# A minibinder for a Pezizomycotina glutaredoxin

Target, glutaredoxin from Pezizomycotina: MSAAKTKAQSIIDENPVAVFSKSYCPYCKATKQLLSDAGAKYYTIELDQVDDGADIQAALREINGQSSVPNIYINKKHIGGNSDLQAKKGDLASLLKEAGAV

Starting binder: SDEEMVENADNMSDEEFENLVARAKEAAKGVETPEDFIAFDKKMDVVTRIKQKFKRTGKQKEKKARLEDMIDFIKEELQ

The predicted pose of the binder on its target:
């Protein structure tokens, strides 16, 4: 397993909510806003600002089939992108409580 | 090619570098929809990979800082 894949998996496993993000991405901003509005603590990594960001992004495609950002995990489960998270807005409080993120 | 540009990042002329910056800034102005962003982000993949290579010399660190300034500009454009 590559170092990048190990790191991506560790971030997923160690954080109730993980957002793989890019600093210039407005949909990543929308994701963060929704999570913050719900009172969630979340881990975020800005893939455009870390040396191994491109490698991590490639590893995520291998892990879950999604290469785009935001790439969102709650309770070790792949949620998808911003549109997928927004679609779960009605269940979000329950998901976050179950994950231990609130 | 994008792969060739990433592989040759250390040898990029000042003109090639400034063209990269200018094209990325201009492309950001055309982003309106989620589909536009996805296409734009794929182009930014090249920039991110080049930036990742600029970490050893003082000249490389200056170019990395310039690319970070460009990203700040893009962030404002996409707001």
């Amino acid at each position: 397993m590559s170092a990048a894949k190990t790191k991506a998996q560790s971030i997923i496993d160690e954080n109730p909510v993980a957002v793989f993000s890019k600093s210039y991405c407005p949909y990543c901003k929308a994701t963060k806003q929704l999570l913050s509005d719900a009172g969630a603590k979340y881990y975020t990594i800005e893939l455009d600002q870390v040396d191994d960001g491109a490698d991590i992004q490639a590893a995520l495609r291998e892990i879950n089939g999604q290469s785009s950002v935001p790439n969102i995990y709650i309770n070790k489960k792949h949620i998808g992108g911003n549109s997928d998270l927004q679609a779960k807005k009605g269940d979000l409080a329950s998901l976050l409580k179950e994950a231990g993120a609130v | 090619s994008d792969e060739e540009m990433v592989e040759n990042a250390d040898n990029m002329s000042d003109e090639e570098f400034e063209n990269l910056v200018a094209r990325a800034k201009e492309a950001a102005k055309g982003v309106e929809t989620p589909e536009d962003f996805i296409a734009f982000d794929k182009k930014m993949d090249v920039v991110t990979r080049i930036k990742q290579k600029f970490k050893r010399t003082g000249k490389q660190k200056e170019k990395k800082a310039r690319l970070e300034d460009m990203i700040d500009f893009i962030k404002e454009e996409l707001q």

All structures and binding effects described here are computed predictions, not measurements.

## 1. Valine in place of Leu78

Leu78, in helix 4 of the binder, rests against the target's Tyr24 and Pro26. Against the starting design, the valine variant loses heavily on predicted affinity. Val78 still meets Pro26 but no longer Tyr24, which suggests that the shorter side chain cannot span the two rings. The starting design remains the current lead.

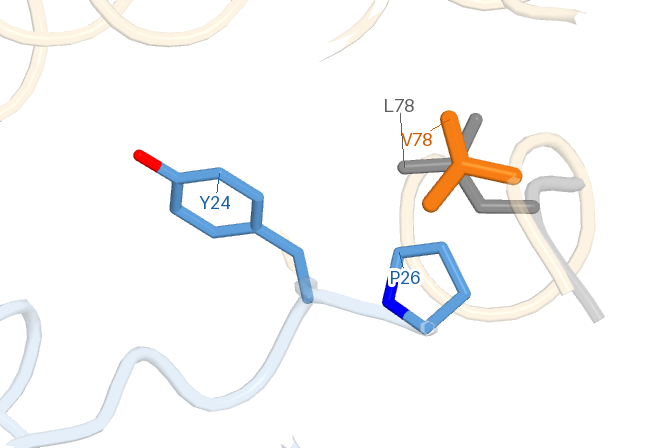
Valine (orange) in place of binder Leu78 (gray), with target Tyr24 and Pro26 in blue. Only one of the repeated predictions is pictured each time, with dashes for its possible hydrogen bonds; the text goes by what most predictions agree on, which may be fewer bonds.

## 2. Glutamine in place of Glu68

Glu68, also in binder helix 4, has no lasting contact with the target. In the modelled complex, glutamine here is an affinity-enhancing mutation, and this design becomes the current lead.

Gln68 forms a hydrogen bond with target Gln49, and binder Arg56 gains a salt bridge to target Asp51. Gln49 lies in an acidic loop, between Asp48 and Asp51, where a neutral amide is probably more welcome than another negative charge.

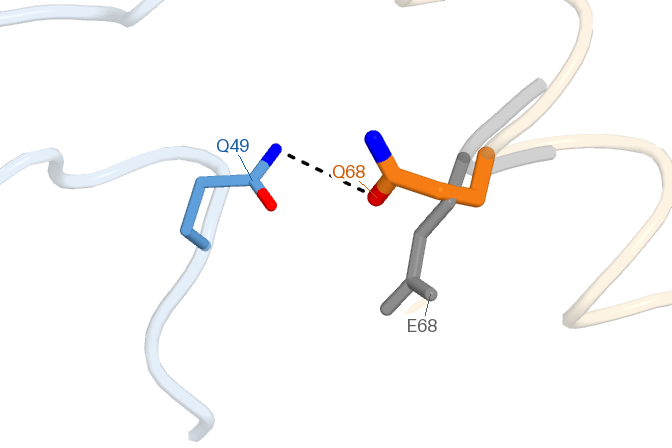
Glutamine in place of binder Glu68, with target Gln49.

## 3. Phenylalanine in place of Ala24

The binder's Ala24 lies in helix 2 and does not engage the target. When phenylalanine is introduced, the predicted complex is about as tight as before, and the mutation is not kept. The new ring finds no partner on the target either. Binder Phe40 loses its contact with target Tyr24, at no evident net cost.

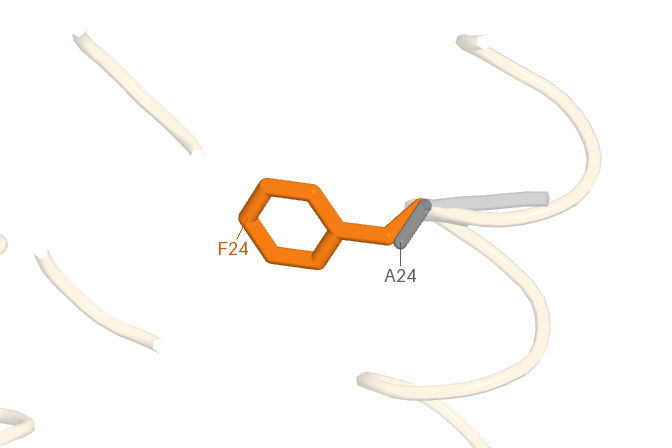
Phenylalanine in place of binder Ala24, with no target residue near enough to be drawn.

## 4. Histidine in place of Asp41

Asp41, in binder helix 3, lies against target Lys22 and Tyr24, making a salt bridge to the lysine and a hydrogen bond to the tyrosine. Computed binding by the histidine variant trails far behind that of the current lead.

The variant cannot be placed reliably on the target, so its contacts are unknown. Histidine is larger than aspartate and mostly neutral, and presumably cannot replace the carboxylate as a partner for Lys22. Asp41 stays.

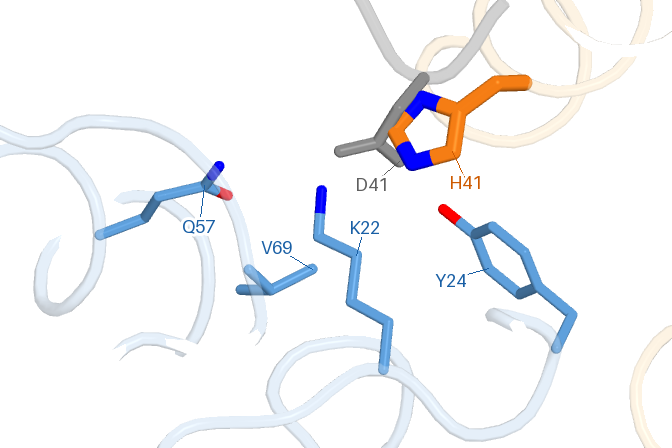
Histidine in place of binder Asp41, with target Lys22, Tyr24, Gln57 and Val69.

## 5. Glutamine in place of Phe37

Phe37, in binder helix 3, covers the target's Tyr24, Cys25, Pro26 and Tyr27. If the binder takes glutamine here, the complex is expected to form far less readily. No dependable binding arrangement emerges, and the mutation is dropped. A flexible polar amide is probably a poor match for this largely nonpolar patch of rings and sulfur.

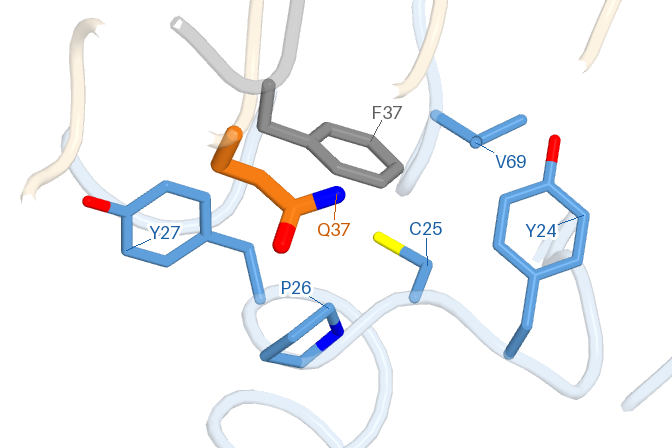
Glutamine in place of binder Phe37, with target Tyr24, Cys25, Pro26 and Tyr27.

## 6. Leucine in place of Lys75

Lys75, in binder helix 4, leans on target Ser23 and Tyr24. When leucine is introduced into the current lead, predicted binding declines sharply, so lysine is retained.

Leu75 keeps the contact with Tyr24 but loses Ser23. Lysine offers a long, flexible hydrocarbon stem as well as a charge, and either its reach or its charge may be what leucine fails to supply.

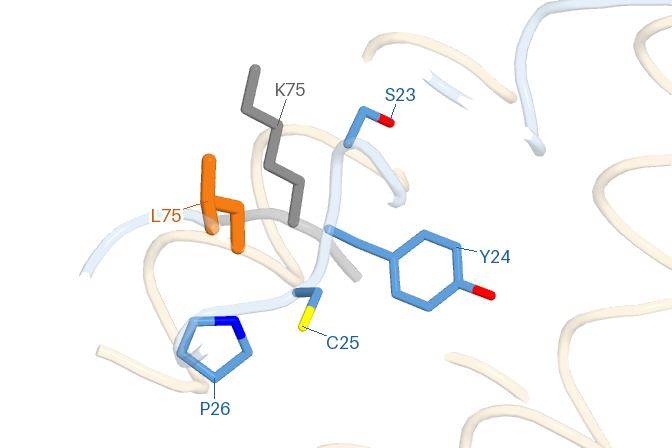
Leucine in place of binder Lys75, with target Ser23, Tyr24, Cys25 and Pro26.

## 7. Isoleucine in place of Arg49

Arg49, in binder helix 3, only grazes target Ala54. Against the current lead, the isoleucine variant loses by a wide margin on predicted affinity and is set aside.

Ile49 makes no persistent contact with the target, the binder shifts position, and the salt bridge from binder Arg56 to target Asp51 disappears. Arginine's slight contact does not explain so large a loss; it may help indirectly to orient the binder beside the acidic loop.

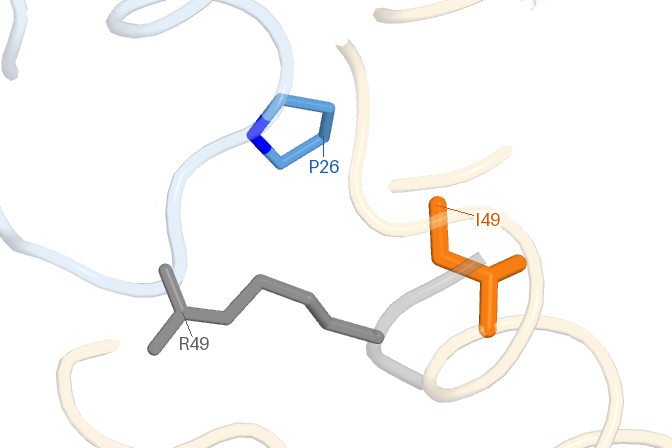
Isoleucine in place of binder Arg49, with target Pro26 and the old binder superimposed on the new pose.

## 8. Alanine in place of Phe37

This mutation reduces the binder side chain that covers target Tyr24 through Tyr27 to a methyl group. For the modelled complex, it is a strongly affinity-reducing change and is not kept. As with glutamine, the binder has no well-defined placement. Since alanine adds no polarity, the likely common cause is the loss of a large nonpolar surface.

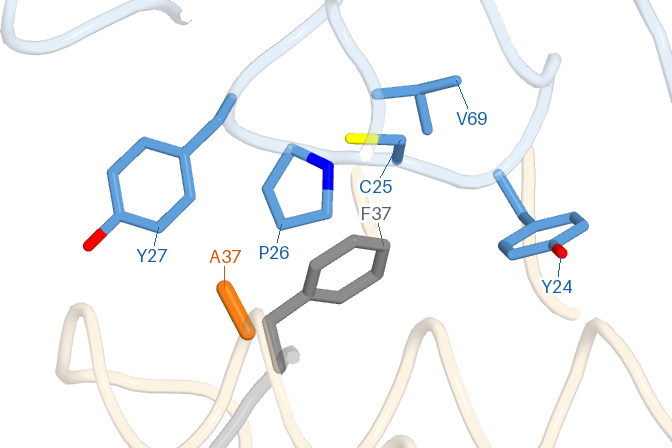
Alanine in place of binder Phe37, with target Tyr24 through Tyr27 and Val69.

## 9. Tyrosine in place of Phe37

Tyrosine adds a hydroxyl to the binder ring that lies over target Tyr24 through Tyr27. When it is introduced, the predicted complex is weaker, and the current lead is unchanged.

Tyr37 touches the same target residues, but binder Asp41 no longer fits closely against target Lys22. The hydroxyl may be awkward to accommodate, disturbing the neighbouring residue one helical turn away.

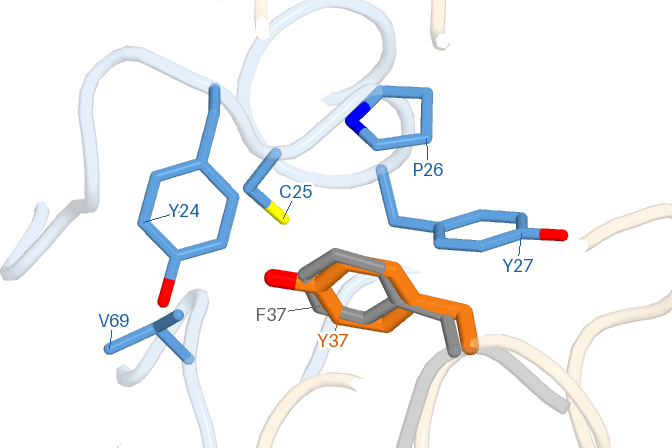
Tyrosine in place of binder Phe37, with target Tyr24 through Tyr27 and Val69.

## 10. Methionine in place of Thr33

Thr33, in the binder loop before helix 3, uses its backbone to form a hydrogen bond with target Tyr27. Predicted binding by the methionine variant trails that of the current lead, so threonine stays.

Met33 merely brushes Tyr27, and the hydrogen bond is gone. A side chain can influence a backbone interaction, and threonine may favor the loop shape that this one requires.

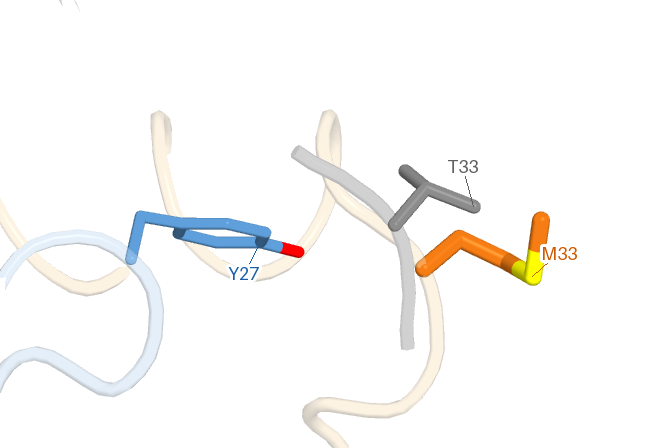
Methionine in place of binder Thr33, with target Tyr27.

## 11. Alanine in place of Asp41

Alanine removes the binder carboxylate that pairs with target Lys22 and hydrogen-bonds to target Tyr24. With this mutation, the complex is expected to form much less readily. Its geometry is again uncertain, and Asp41 is retained. Because a small residue fails as histidine does, the missing carboxylate is a likelier explanation than crowding.

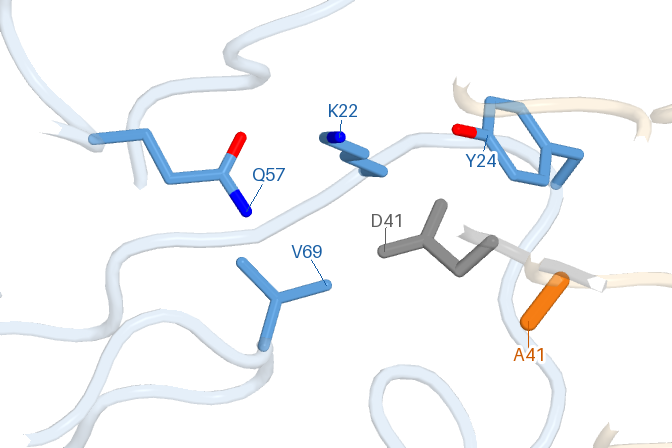
Alanine in place of binder Asp41, with target Lys22, Tyr24, Gln57 and Val69.

## 12. Methionine in place of Phe37

Here a flexible nonpolar chain replaces the binder ring on target Tyr24 through Tyr27. When methionine is introduced into the current lead, modelled binding declines, and the mutation is not adopted.

Met37 reaches the same target residues, and the loss is milder than with glutamine or alanine. Nonpolar bulk seems enough to preserve the arrangement, while a flat, rigid ring probably fits it better.

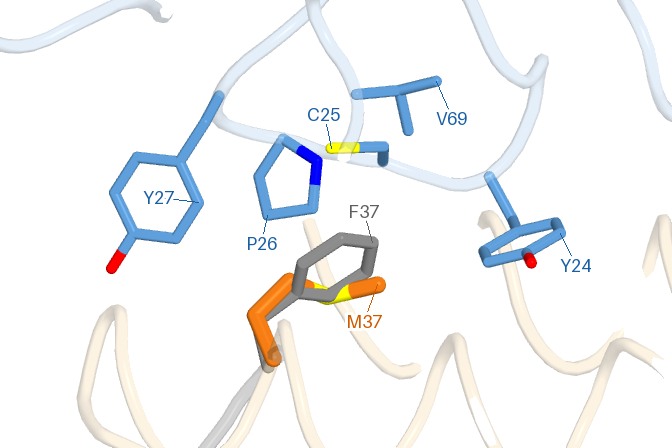
Methionine in place of binder Phe37, with target Tyr24 through Tyr27 and Val69.

## 13. Isoleucine in place of Pro34

Pro34, at the start of binder helix 3, sits against target Tyr27. Against the current lead, the isoleucine variant roughly ties on predicted affinity, and proline stays.

Ile34 keeps the contact and adds a hydrogen bond from its backbone to Tyr27. Isoleucine has the backbone NH that proline lacks, but any gain may be offset by losing proline's rigidity.

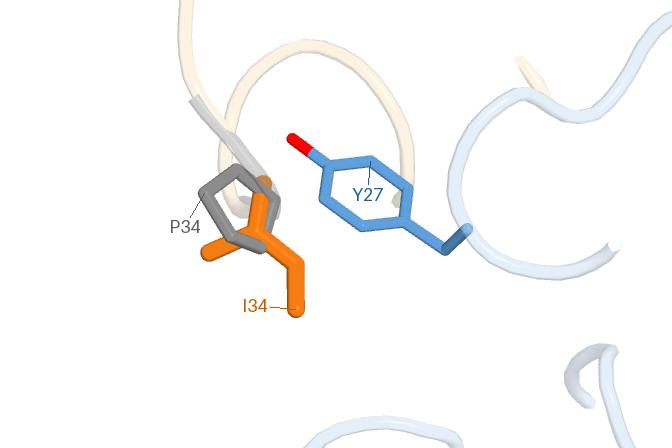
Isoleucine in place of binder Pro34, with target Tyr27.

## 14. Tryptophan in place of Phe37

Tryptophan enlarges the binder's aromatic surface over target Tyr24 through Tyr27. In the computed complex, this is an affinity-reducing mutation, and it is not carried forward.

Trp37 keeps those contacts, reaches target Val69 and hydrogen-bonds to its backbone. However, binder Asp41 loses its hydrogen bond to target Tyr24, and binder Asp45 its salt bridge to target Lys22. The larger ring appears to gain its new contacts at the expense of more valuable ones.

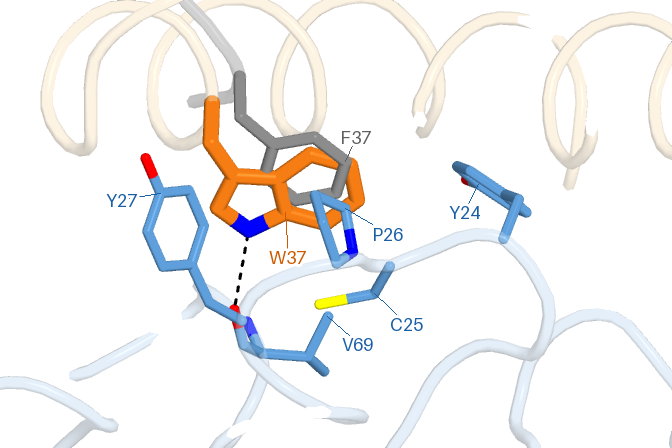
Tryptophan in place of binder Phe37, with target Tyr24 through Tyr27 and Val69.

## 15. Isoleucine in place of Thr48

Thr48, in binder helix 3, makes only glancing contact with target Asp48. When isoleucine is introduced, the predicted complex is tighter. This design, which also carries Gln68, becomes the current lead.

Ile48 nestles against target Lys22, Tyr24 and Asp48. It is branched like threonine but larger and nonpolar, and probably fills space beside the tyrosine ring and the lysine stem.

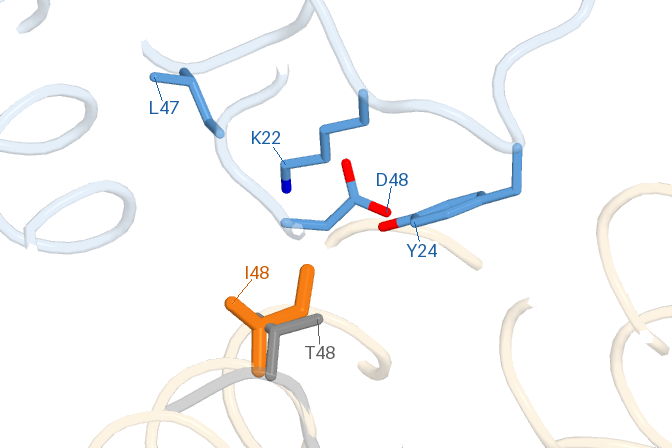
Isoleucine in place of binder Thr48, with target Lys22, Tyr24, Leu47 and Asp48.

## 16. Lysine in place of Asp41

This mutation reverses the charge of the binder residue that engages target Lys22 and Tyr24. Predicted binding by the lysine variant falls far short of that of the current lead, which keeps Asp41.

No trustworthy placement is found. Repulsion from Lys22 may contribute, but lysine, histidine and alanine share a simpler likely defect: none supplies a carboxylate.

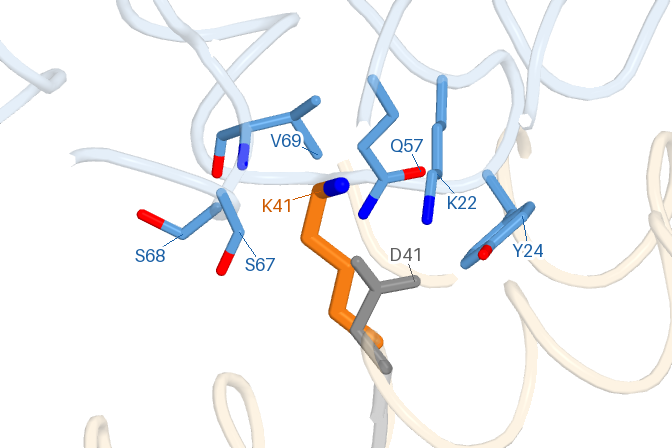
Lysine in place of binder Asp41, superimposed on the earlier design's pose, with target residues including Lys22, Tyr24 and Gln57.

## 17. Phenylalanine in place of Thr33

This design puts an aromatic ring at the binder loop position whose backbone hydrogen-bonds to target Tyr27. If the binder takes this mutation, the complex is expected to form far less readily, so Thr33 remains.

Phe33 lies against target Pro26, and the backbone bond is lost, as with methionine. Binder Lys64 gains a salt bridge to target Asp51 while binder Arg56 loses its own. Also lost are the close fit of binder Asp41 against target Lys22 and the hydrogen bond from binder Asp45 to target Gln57. Bulk in this loop may unsettle contacts along the whole of helix 3.

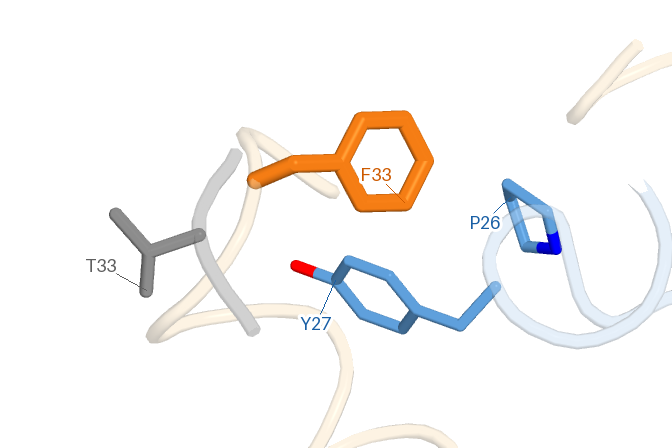
Phenylalanine in place of binder Thr33, with target Pro26 and Tyr27.

## The final design and what the target favors

The best design overall has glutamine in place of Glu68 and isoleucine in place of Thr48. Its predicted binding is far better than that of the starting design, and its interface is modelled with confidence.

Final binder: SDEEMVENADNMSDEEFENLVARAKEAAKGVETPEDFIAFDKKMDVVIRIKQKFKRTGKQKEKKARLQDMIDFIKEELQ

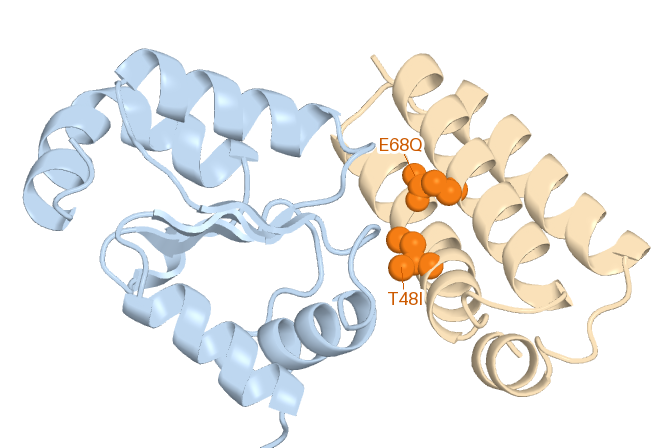
The final complex, with the target in pale blue, the binder in pale orange and the mutated side chains, Ile48 and Gln68, as orange spheres.

The predictions favor nonpolar cover for the target's Tyr24 through Tyr27, supplied by binder helices 3 and 4. Phenylalanine is the best of the residues tried at binder position 37. Binder Phe40, Met44 and Ile74 also meet target Tyr24, and around that ring the predictions prefer isoleucine to threonine at 48, lysine to leucine at 75, and leucine to valine at 78.

Beside this patch, they favor matched polar partners: a carboxylate at binder position 41 for target Lys22 and Tyr24, and a neutral amide at 68 for target Gln49. They also favor keeping binder Thr33 and Arg49, modest though their contacts look. Binder positions 24 and 34 each tolerate the one mutation tried, without benefit.

The changes to avoid, on these predictions, are removing the carboxylate at 41, making 37 smaller, larger or more polar, and adding bulk at 33. A new contact is no assurance of tighter predicted binding, particularly when established contacts are lost along with it.